# Substitutions in a minibinder against an adhesin head GIN domain

The surface covered by the binder was a stretch of strands, rich in lysine and arginine, bordered by loops bearing threonines, alanines and acidic residues. It belonged to a putative auto-transporter adhesin head GIN domain-containing protein from Flavobacteriaceae.

Target sequence: MKKIGLVLTLICTLFINAQDSIEKQVGEFSTVKVFDLIHLKMMASDENKVVISGKNRNDVEVVNNNGKLKIRMNLRESYDGDDTVVILYFTTVDEIDANEGAKVTVKETIKQYEIDLRVQEGAEITADLESTYANFRAVTGGIINSTGSSKNQDISIYTGGVFNGKDFITEKTDVSINAAGEAYIHATESANARIKAGGNVYIYGKPKQVEESTILGGKIKRM

Starting binder, with 63 residues and two helices: MSDEERRAFRNIFITGKREAERQAVEAFDASGIDDSELYVNVEDAINDYYTELEIEAAFRVFQ

Predicted starting complex, target first:
């Protein structure tokens, strides 16, 4: 065996191992669901694929079930995704649904007619949007952070959910809070805010029309 | 509702979901099924069920 050939073989092996990641084409989807404290980074692209890196990359399951792309830790690793980063390259997406402490960051502005963002159980989504309809649901202390604009906005908050949209400029916003939560909204034409059993709504943009309803506590404040 | 009552309310659904998840893992172990797609779909169904239960309960708690 020539020493030069052995050294080159060893160098190639080390280089390959140092850049280990899993890359998978995932097919067409309209919904992405992410779980288990996974950090999902979403990148606009010509193709639909995932790139999984980090310590637990081999324990990430990616399943496309009839256009619902599901990203979670395997059977034995539920809730153990905290050091796991998944990059999702997507062509289009209608709904982003983050669950179980998962954290989603969308790199580029999503520019489309309608978009749905949903968070549950302490999950968090951060996105910049330009749309005609934007729909938000925050449950179980989930957090949505939105910037950009939409003509219409509909927000549903349950059990301590949070919507941070001071810099998400809308014409018309409808927001409901049930059993606690916080909503920071920006509306230029109209806002309709309803709180049942505690919570707070902070209304930016000095809309021309505001409708308010509170049952069993809560505050609606015009900023 | 006090902050303690709100936290307890949420914890009912989180605890119920965690127990259902534990039972699902136990069932997969006992059956010998090693099907990752089935597991992912079962866990998603459990997540959806408890999310909808929490939403409904929050909506109705003061009706």
């Amino acid at each position: 065996m020539k020493k030069i050939g052995l050294v080159l073989t060893l160098i190639c092996t080390l280089f390959i191992n140092a850049q280990d990641s899993i890359e998978k084409q995932v097919g067409e989807f309209s919904t992405v669901k992410v779980f288990d404290l996974i950090h999902l980074k979403m990148m606009a692209s010509d193709e639909n694929k995932v790139v999984i890196s980090g310590k637990n990359r081999n324990d990430v399951e990616v399943v496309n079930n009839n256009g619902k792309l599901k990203i979670r830790m395997n059977l034995r690793e539920s809730y153990d995704g905290d050091d796991t980063v998944v990059i999702l390259y997507f062509t289009t997406v209608d709904e982003i649904d983050a669950n179980e402490g998962a954290k989603v960051t969308v790199k580029e502005t999503i520019k489309q007619y309608e978009i749905d963002l949903r968070v549950q159980e302490g999950a968090e989504i951060t996105a910049d949007l330009e749309s005609t309809y934007a729909n938000f649901r925050a449950v179980t202390g989930g957090i949505i952070n939105s910037t950009g604009s939409s003509k219409n906005q509909d927000i549903s908050i349950y059990t301590g959910g949070v919507f941070n949209g001071k810099d998400f400029i809308t014409e018309k916003t409808d927001v409901s809070i049930n059993a606690a939560g916080e909503a920071y909204i920006h509306a230029t034409e109209s806002a309709n805010a309803r709180i049942k059993a505690g919570g707070n709504v902070y209304i930016y943009g000095k809309p021309k029309q505001v409708e308010e309803s509170t049952i069993l506590g809560g505050k609606i404040k015009r900023m | 509702m006090s902050d303690e009552e709100r936290r307890a309310f949420r914890n009912i659904f989180i605890t119920g979901k965690r127990e259902a998840e534990r039972q699902a893992v136990e069932a997969f172990d006992a059956s010998g099924i090693d099907d990752s797609e089935l597991y992912v779909n079962v866990e998603d169904a459990i997540n959806d069920y408890y999310t909808e239960l929490e939403i409904e309960a929050a909506f109705r708690v003061f009706q």

Each trial altered the best design so far, called the reference, and was compared with it. All structures, and every gain, loss or lack of change, were computed rather than measured.

## Trial 1: leucine in place of Arg10

Arg10, in the binder's first helix, lay against target Thr140 and Thr159. Leucine was predicted to leave stability about the same and was not kept. It touched both threonines, suggesting that this packing needed no charge.

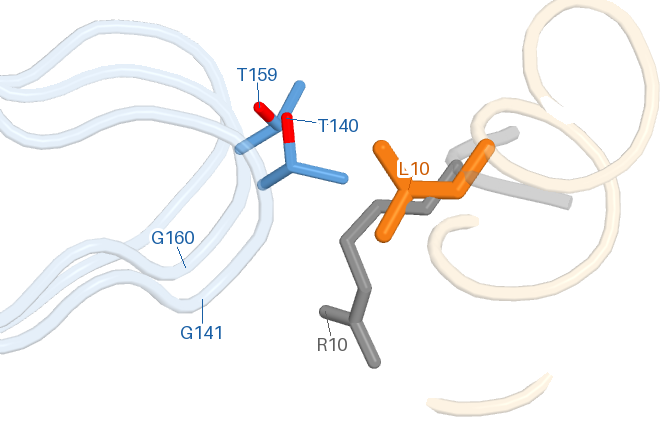
Leucine (orange) in place of Arg10 (gray), with target Thr140 and Thr159 (blue). The close-ups each come from a single predicted structure, whose polar contacts are dashed; the text goes by what most predictions agree on, which may be fewer bonds.

## Trial 2: tyrosine in place of Asp48

Asp48, in the binder's second helix, formed a salt bridge with target Lys33. Tyrosine was predicted to destabilize the complex. The ring found no lasting partner and the binder shifted, probably because the charge pair was gone.

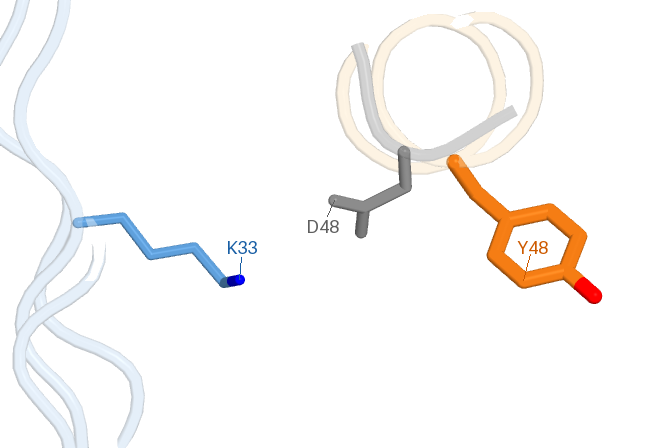
Tyrosine in place of Asp48, with target Lys33.

## Trial 3: tryptophan in place of Asp48

A larger ring replaced the same partner of target Lys33. Destabilization was again predicted. The variant could not be positioned reliably, but loss of the negative charge would account for both results.

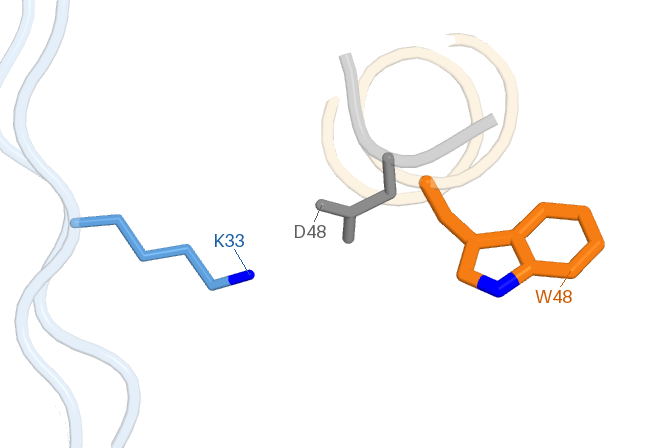
Tryptophan in place of Asp48, with target Lys33.

## Trial 4: lysine in place of Phe59

Phe59, late in the second helix, only grazed target Asn178 and Lys196. Lysine was predicted to stabilize the complex greatly, and the variant became the reference. Lys59 rested on target Tyr158 and made a backbone hydrogen bond with Lys196, while binder Ala58 also reached Tyr158. This end of the helix apparently sat more snugly.

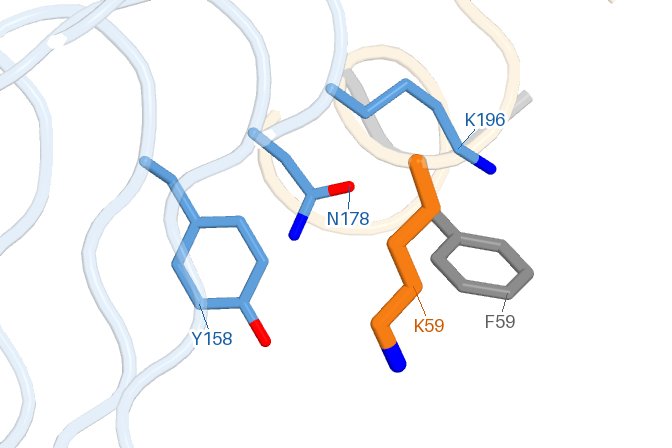
Lysine in place of Phe59, with target Tyr158, Asn178 and Lys196.

## Trial 5: glutamate in place of Asp44, glutamine in place of Asn47

Both binder residues touched target Phe35. Asp44 also paired with target Lys33 and Lys70, and Asn47 hydrogen-bonded to target Asn99. Together the substitutions were predicted to destabilize the complex. Glutamate added a salt bridge to target Lys68, while glutamine touched Asn99 without the hydrogen bond. That loss may have mattered, but neither substitution was tested alone.

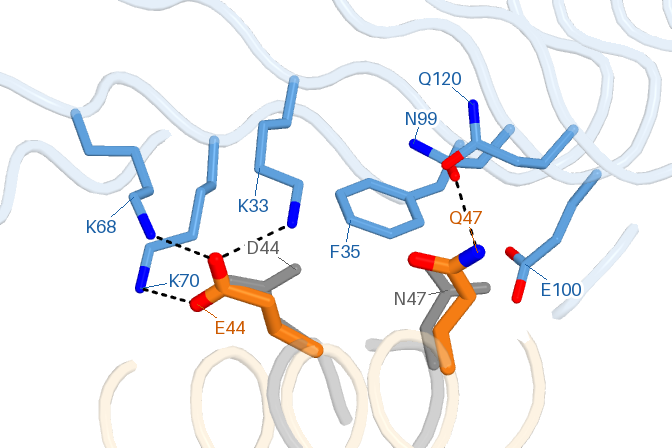
Glutamate and glutamine in place of Asp44 and Asn47, with target Lys33, Phe35, Lys68, Lys70 and Asn99.

## Trial 6: alanine in place of Glu37

Glu37, early in the second helix, leaned on target Val63. Predicted stability hardly moved with alanine, and the reference stood. The methyl group still reached Val63, so the carboxylate seemed dispensable.

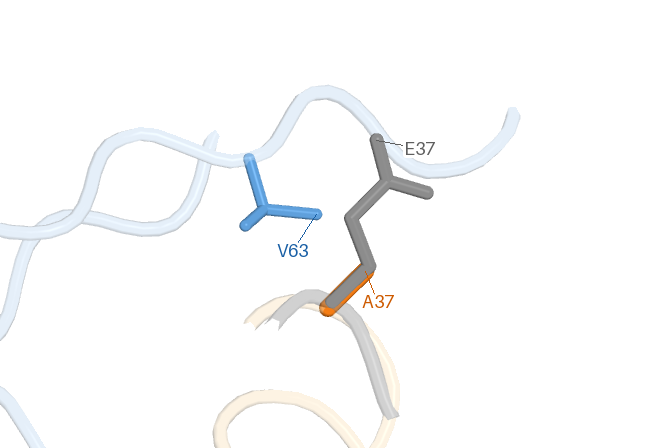
Alanine in place of Glu37, with target Val63.

## Trial 7: aspartate in place of Glu52

Binder Glu52 formed a salt bridge with target Arg137. Shortening it was predicted to be neutral, and glutamate stayed. Aspartate lost the bridge, which had perhaps contributed little, as is common for ion pairs exposed to water.

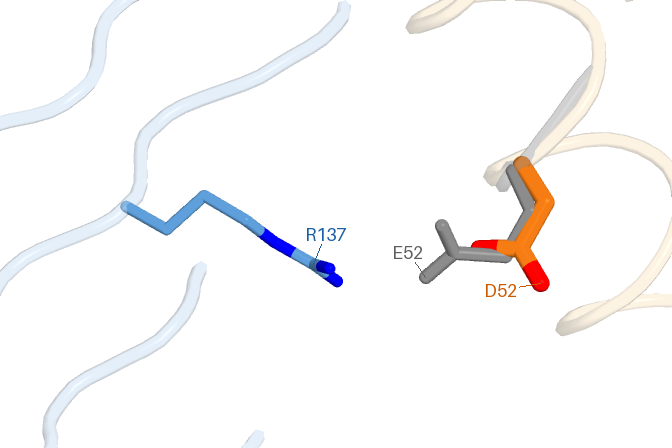
Aspartate in place of Glu52, with target Arg137.

## Trial 8: lysine in place of Glu21, glutamate in place of Asp44

Glu21, in the first helix, hydrogen-bonded to target Tyr79 near the target's like-charged Glu100. Binder Asp44 lay against target Lys33, Phe35 and Lys70. The pair of substitutions was predicted to destabilize the complex severely. Lys21 paired with Glu100 and Glu44 gained target Lys68, but packing was lost at target Phe35, Glu61 and Asn74. Extra salt bridges apparently could not offset a looser fit, although each substitution's share remained unknown.

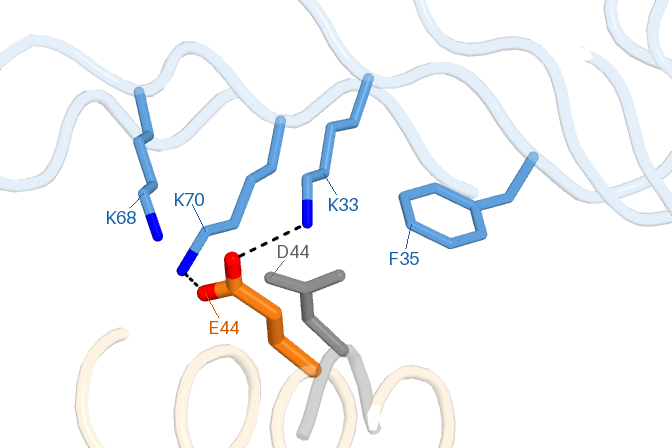
Glutamate in place of Asp44, with target Lys33, Phe35, Lys68 and Lys70.

## Trial 9: serine in place of Val40

Val40, in the second helix, nestled among the target's strand residues Glu61, Val63, Lys70 and Arg72. A large destabilization was predicted for serine. It hydrogen-bonded to Lys70 but gave up valine's packing, probably being too small and polar for the site.

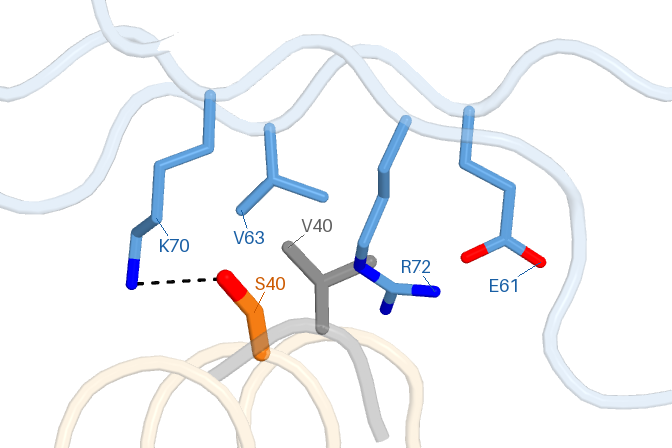
Serine in place of Val40, with target Glu61, Val63, Lys70 and Arg72.

## Trial 10: tyrosine in place of Glu21

Binder Glu21, bonded to target Tyr79 and close to target Glu100, was now replaced alone. Tyrosine made no appreciable difference to predicted stability and was not retained. It touched target Leu75 and hydrogen-bonded to Glu100, while binder Tyr39 traded target Asn74 and Leu75 for Arg76. Gains and losses may have cancelled.

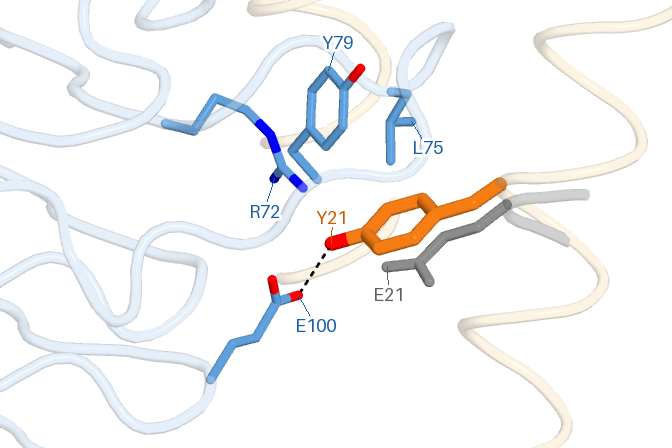
Tyrosine in place of Glu21, with target Leu75, Tyr79 and Glu100.

## Trial 11: glutamine in place of Arg10

In this reference, binder Arg10 touched target Thr140 and Thr159 and hydrogen-bonded to the latter's backbone. Glutamine was predicted to stabilize the complex and was carried forward. It kept that bond and the Thr140 contact, while binder Met1 and Arg6 reached target Ala179 and Thr159, respectively. A shorter side chain that could, unlike leucine, still donate a hydrogen bond may have helped the helix settle.

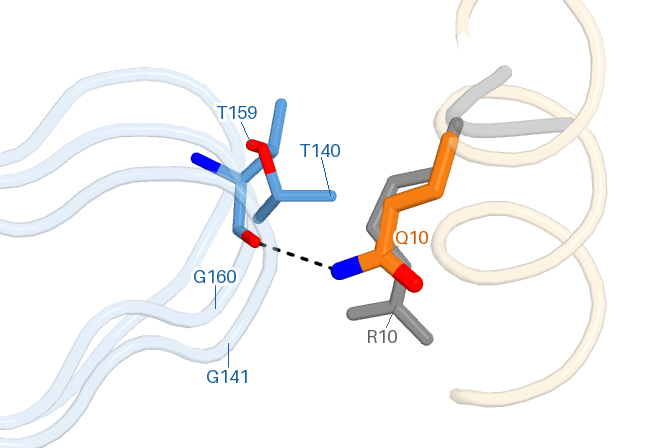
Glutamine in place of Arg10, with target Thr140 and Thr159.

## Trial 12: glutamate in place of Val40

Binder Val40 still sat among target Glu61, Val63, Lys70 and Arg72. Glutamate was predicted to destabilize the complex strongly. It formed a salt bridge with Arg72, but reduced packing and a negative charge beside Glu61 likely outweighed this.

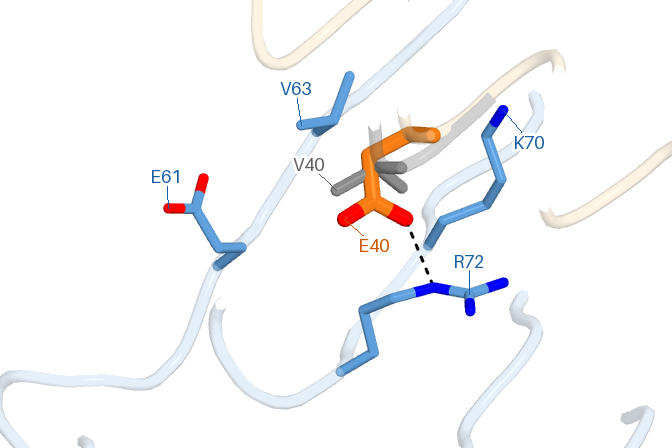
Glutamate in place of Val40, with target Glu61, Val63, Lys70 and Arg72.

## Trial 13: aspartate in place of Asn41

Binder Asn41 hydrogen-bonded to target Lys70. The prediction for aspartate was a less stable complex. It made a salt bridge with Lys70 and a hydrogen bond to target Asn65, while some packing elsewhere lapsed. These contacts did not clearly explain the result.

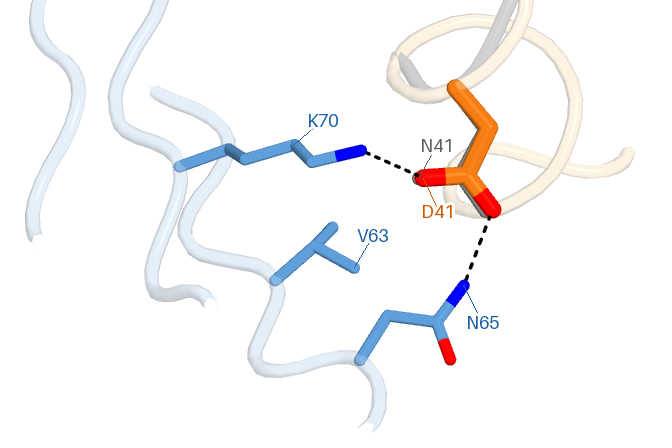
Aspartate in place of Asn41, with target Val63, Asn65 and Lys70.

## Trial 14: leucines in place of Arg6 and Glu43

Arg6, in the first helix, touched target Thr159 and Ala180, and Glu43, in the second, lay against target Arg72. The two leucines were predicted to stabilize the complex, and both entered the reference. They preserved those contacts, and Leu6 added target Gly160. Nonpolar side chains plausibly suited sites where the charged ones had supplied only packing, but neither leucine could be credited separately.

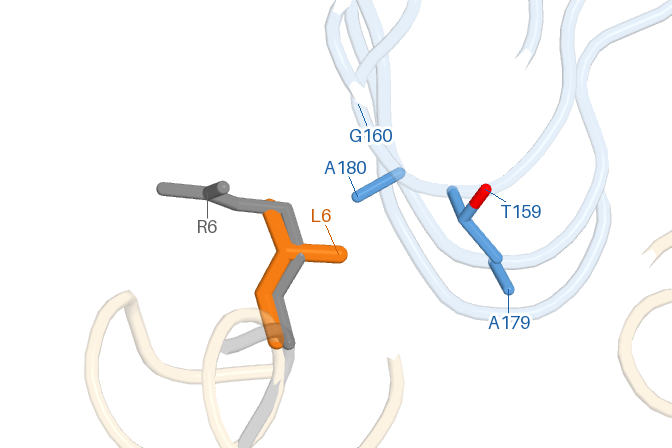
Leucine in place of Arg6, with target Thr159, Gly160 and Ala180.

## Trial 15: lysine in place of Val40

A positive charge replaced the valine lodged among target Glu61, Val63, Lys70 and Arg72. The complex was predicted to be greatly destabilized. Lysine paired with Glu61 but no longer touched Val63 or Lys70. As with serine and glutamate, a polar interaction seemed a poor exchange for compact packing.

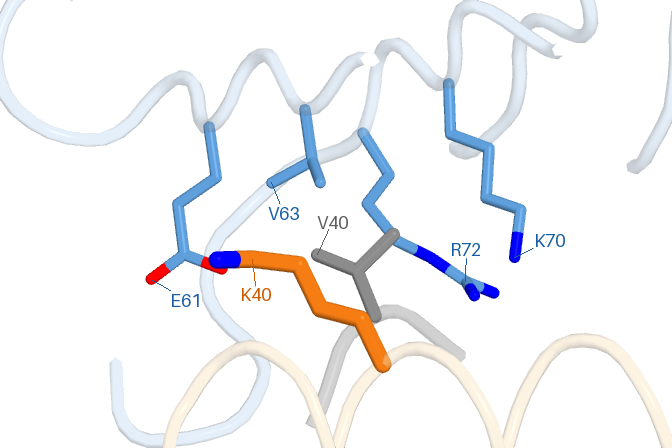
Lysine in place of Val40, with target Glu61, Val63, Lys70 and Arg72.

## Trial 16: serine in place of Leu6, phenylalanine in place of Val61

Binder Leu6 covered target Thr159, Gly160 and Ala180, and Val61, in the binder's tail, touched target Ala197. This combination was predicted to destabilize the complex. Serine merely brushed the target's loops and phenylalanine held no lasting contact, so either loss of packing could have been responsible.

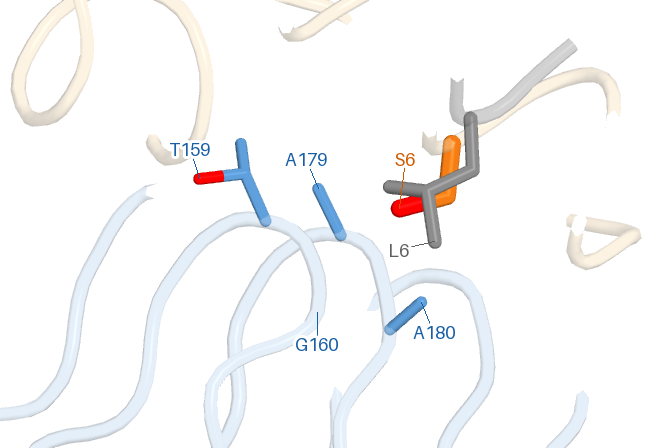
Serine in place of Leu6, with target Thr159, Gly160 and Ala180.

## The final design and the target's preferences

The best design carried leucines in place of Arg6 and Glu43, glutamine in place of Arg10 and lysine in place of Phe59. It was predicted to form a far more stable complex than the starting binder, with a confidently modelled interface.

Final sequence: MSDEELRAFQNIFITGKREAERQAVEAFDASGIDDSELYVNVLDAINDYYTELEIEAAKRVFQ

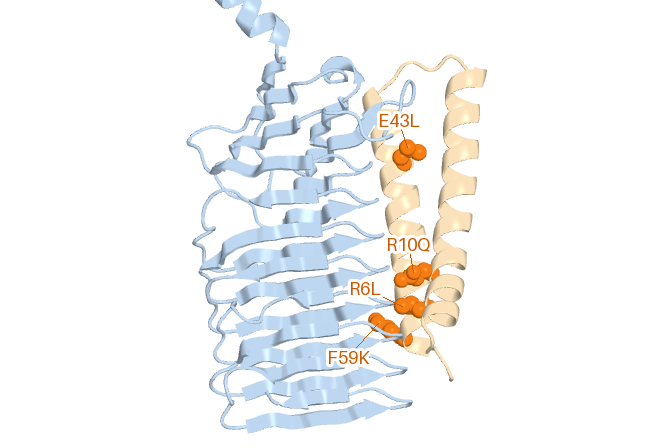
The final complex, with the target pale blue, the binder pale orange and the substituted side chains as orange spheres.

Over the target's strands, the predictions favored a compact, nonpolar valine at binder position 40, asparagine at 41, and aspartate at 48 facing target Lys33. Binder Asp44 and Asn47 were best left alone, although they were varied only in paired substitutions. Toward the target's loops, the predictions favored glutamine at 10 for its hydrogen bond and, most strongly, lysine at 59 against target Tyr158. Leucines at 6 and 43 were favored jointly, while binder positions 21, 37 and 52 tolerated tyrosine, alanine and aspartate, respectively.

The predictions argued against polar or charged residues at binder position 40, aromatic rings at 48, and salt bridges gained at the expense of close packing.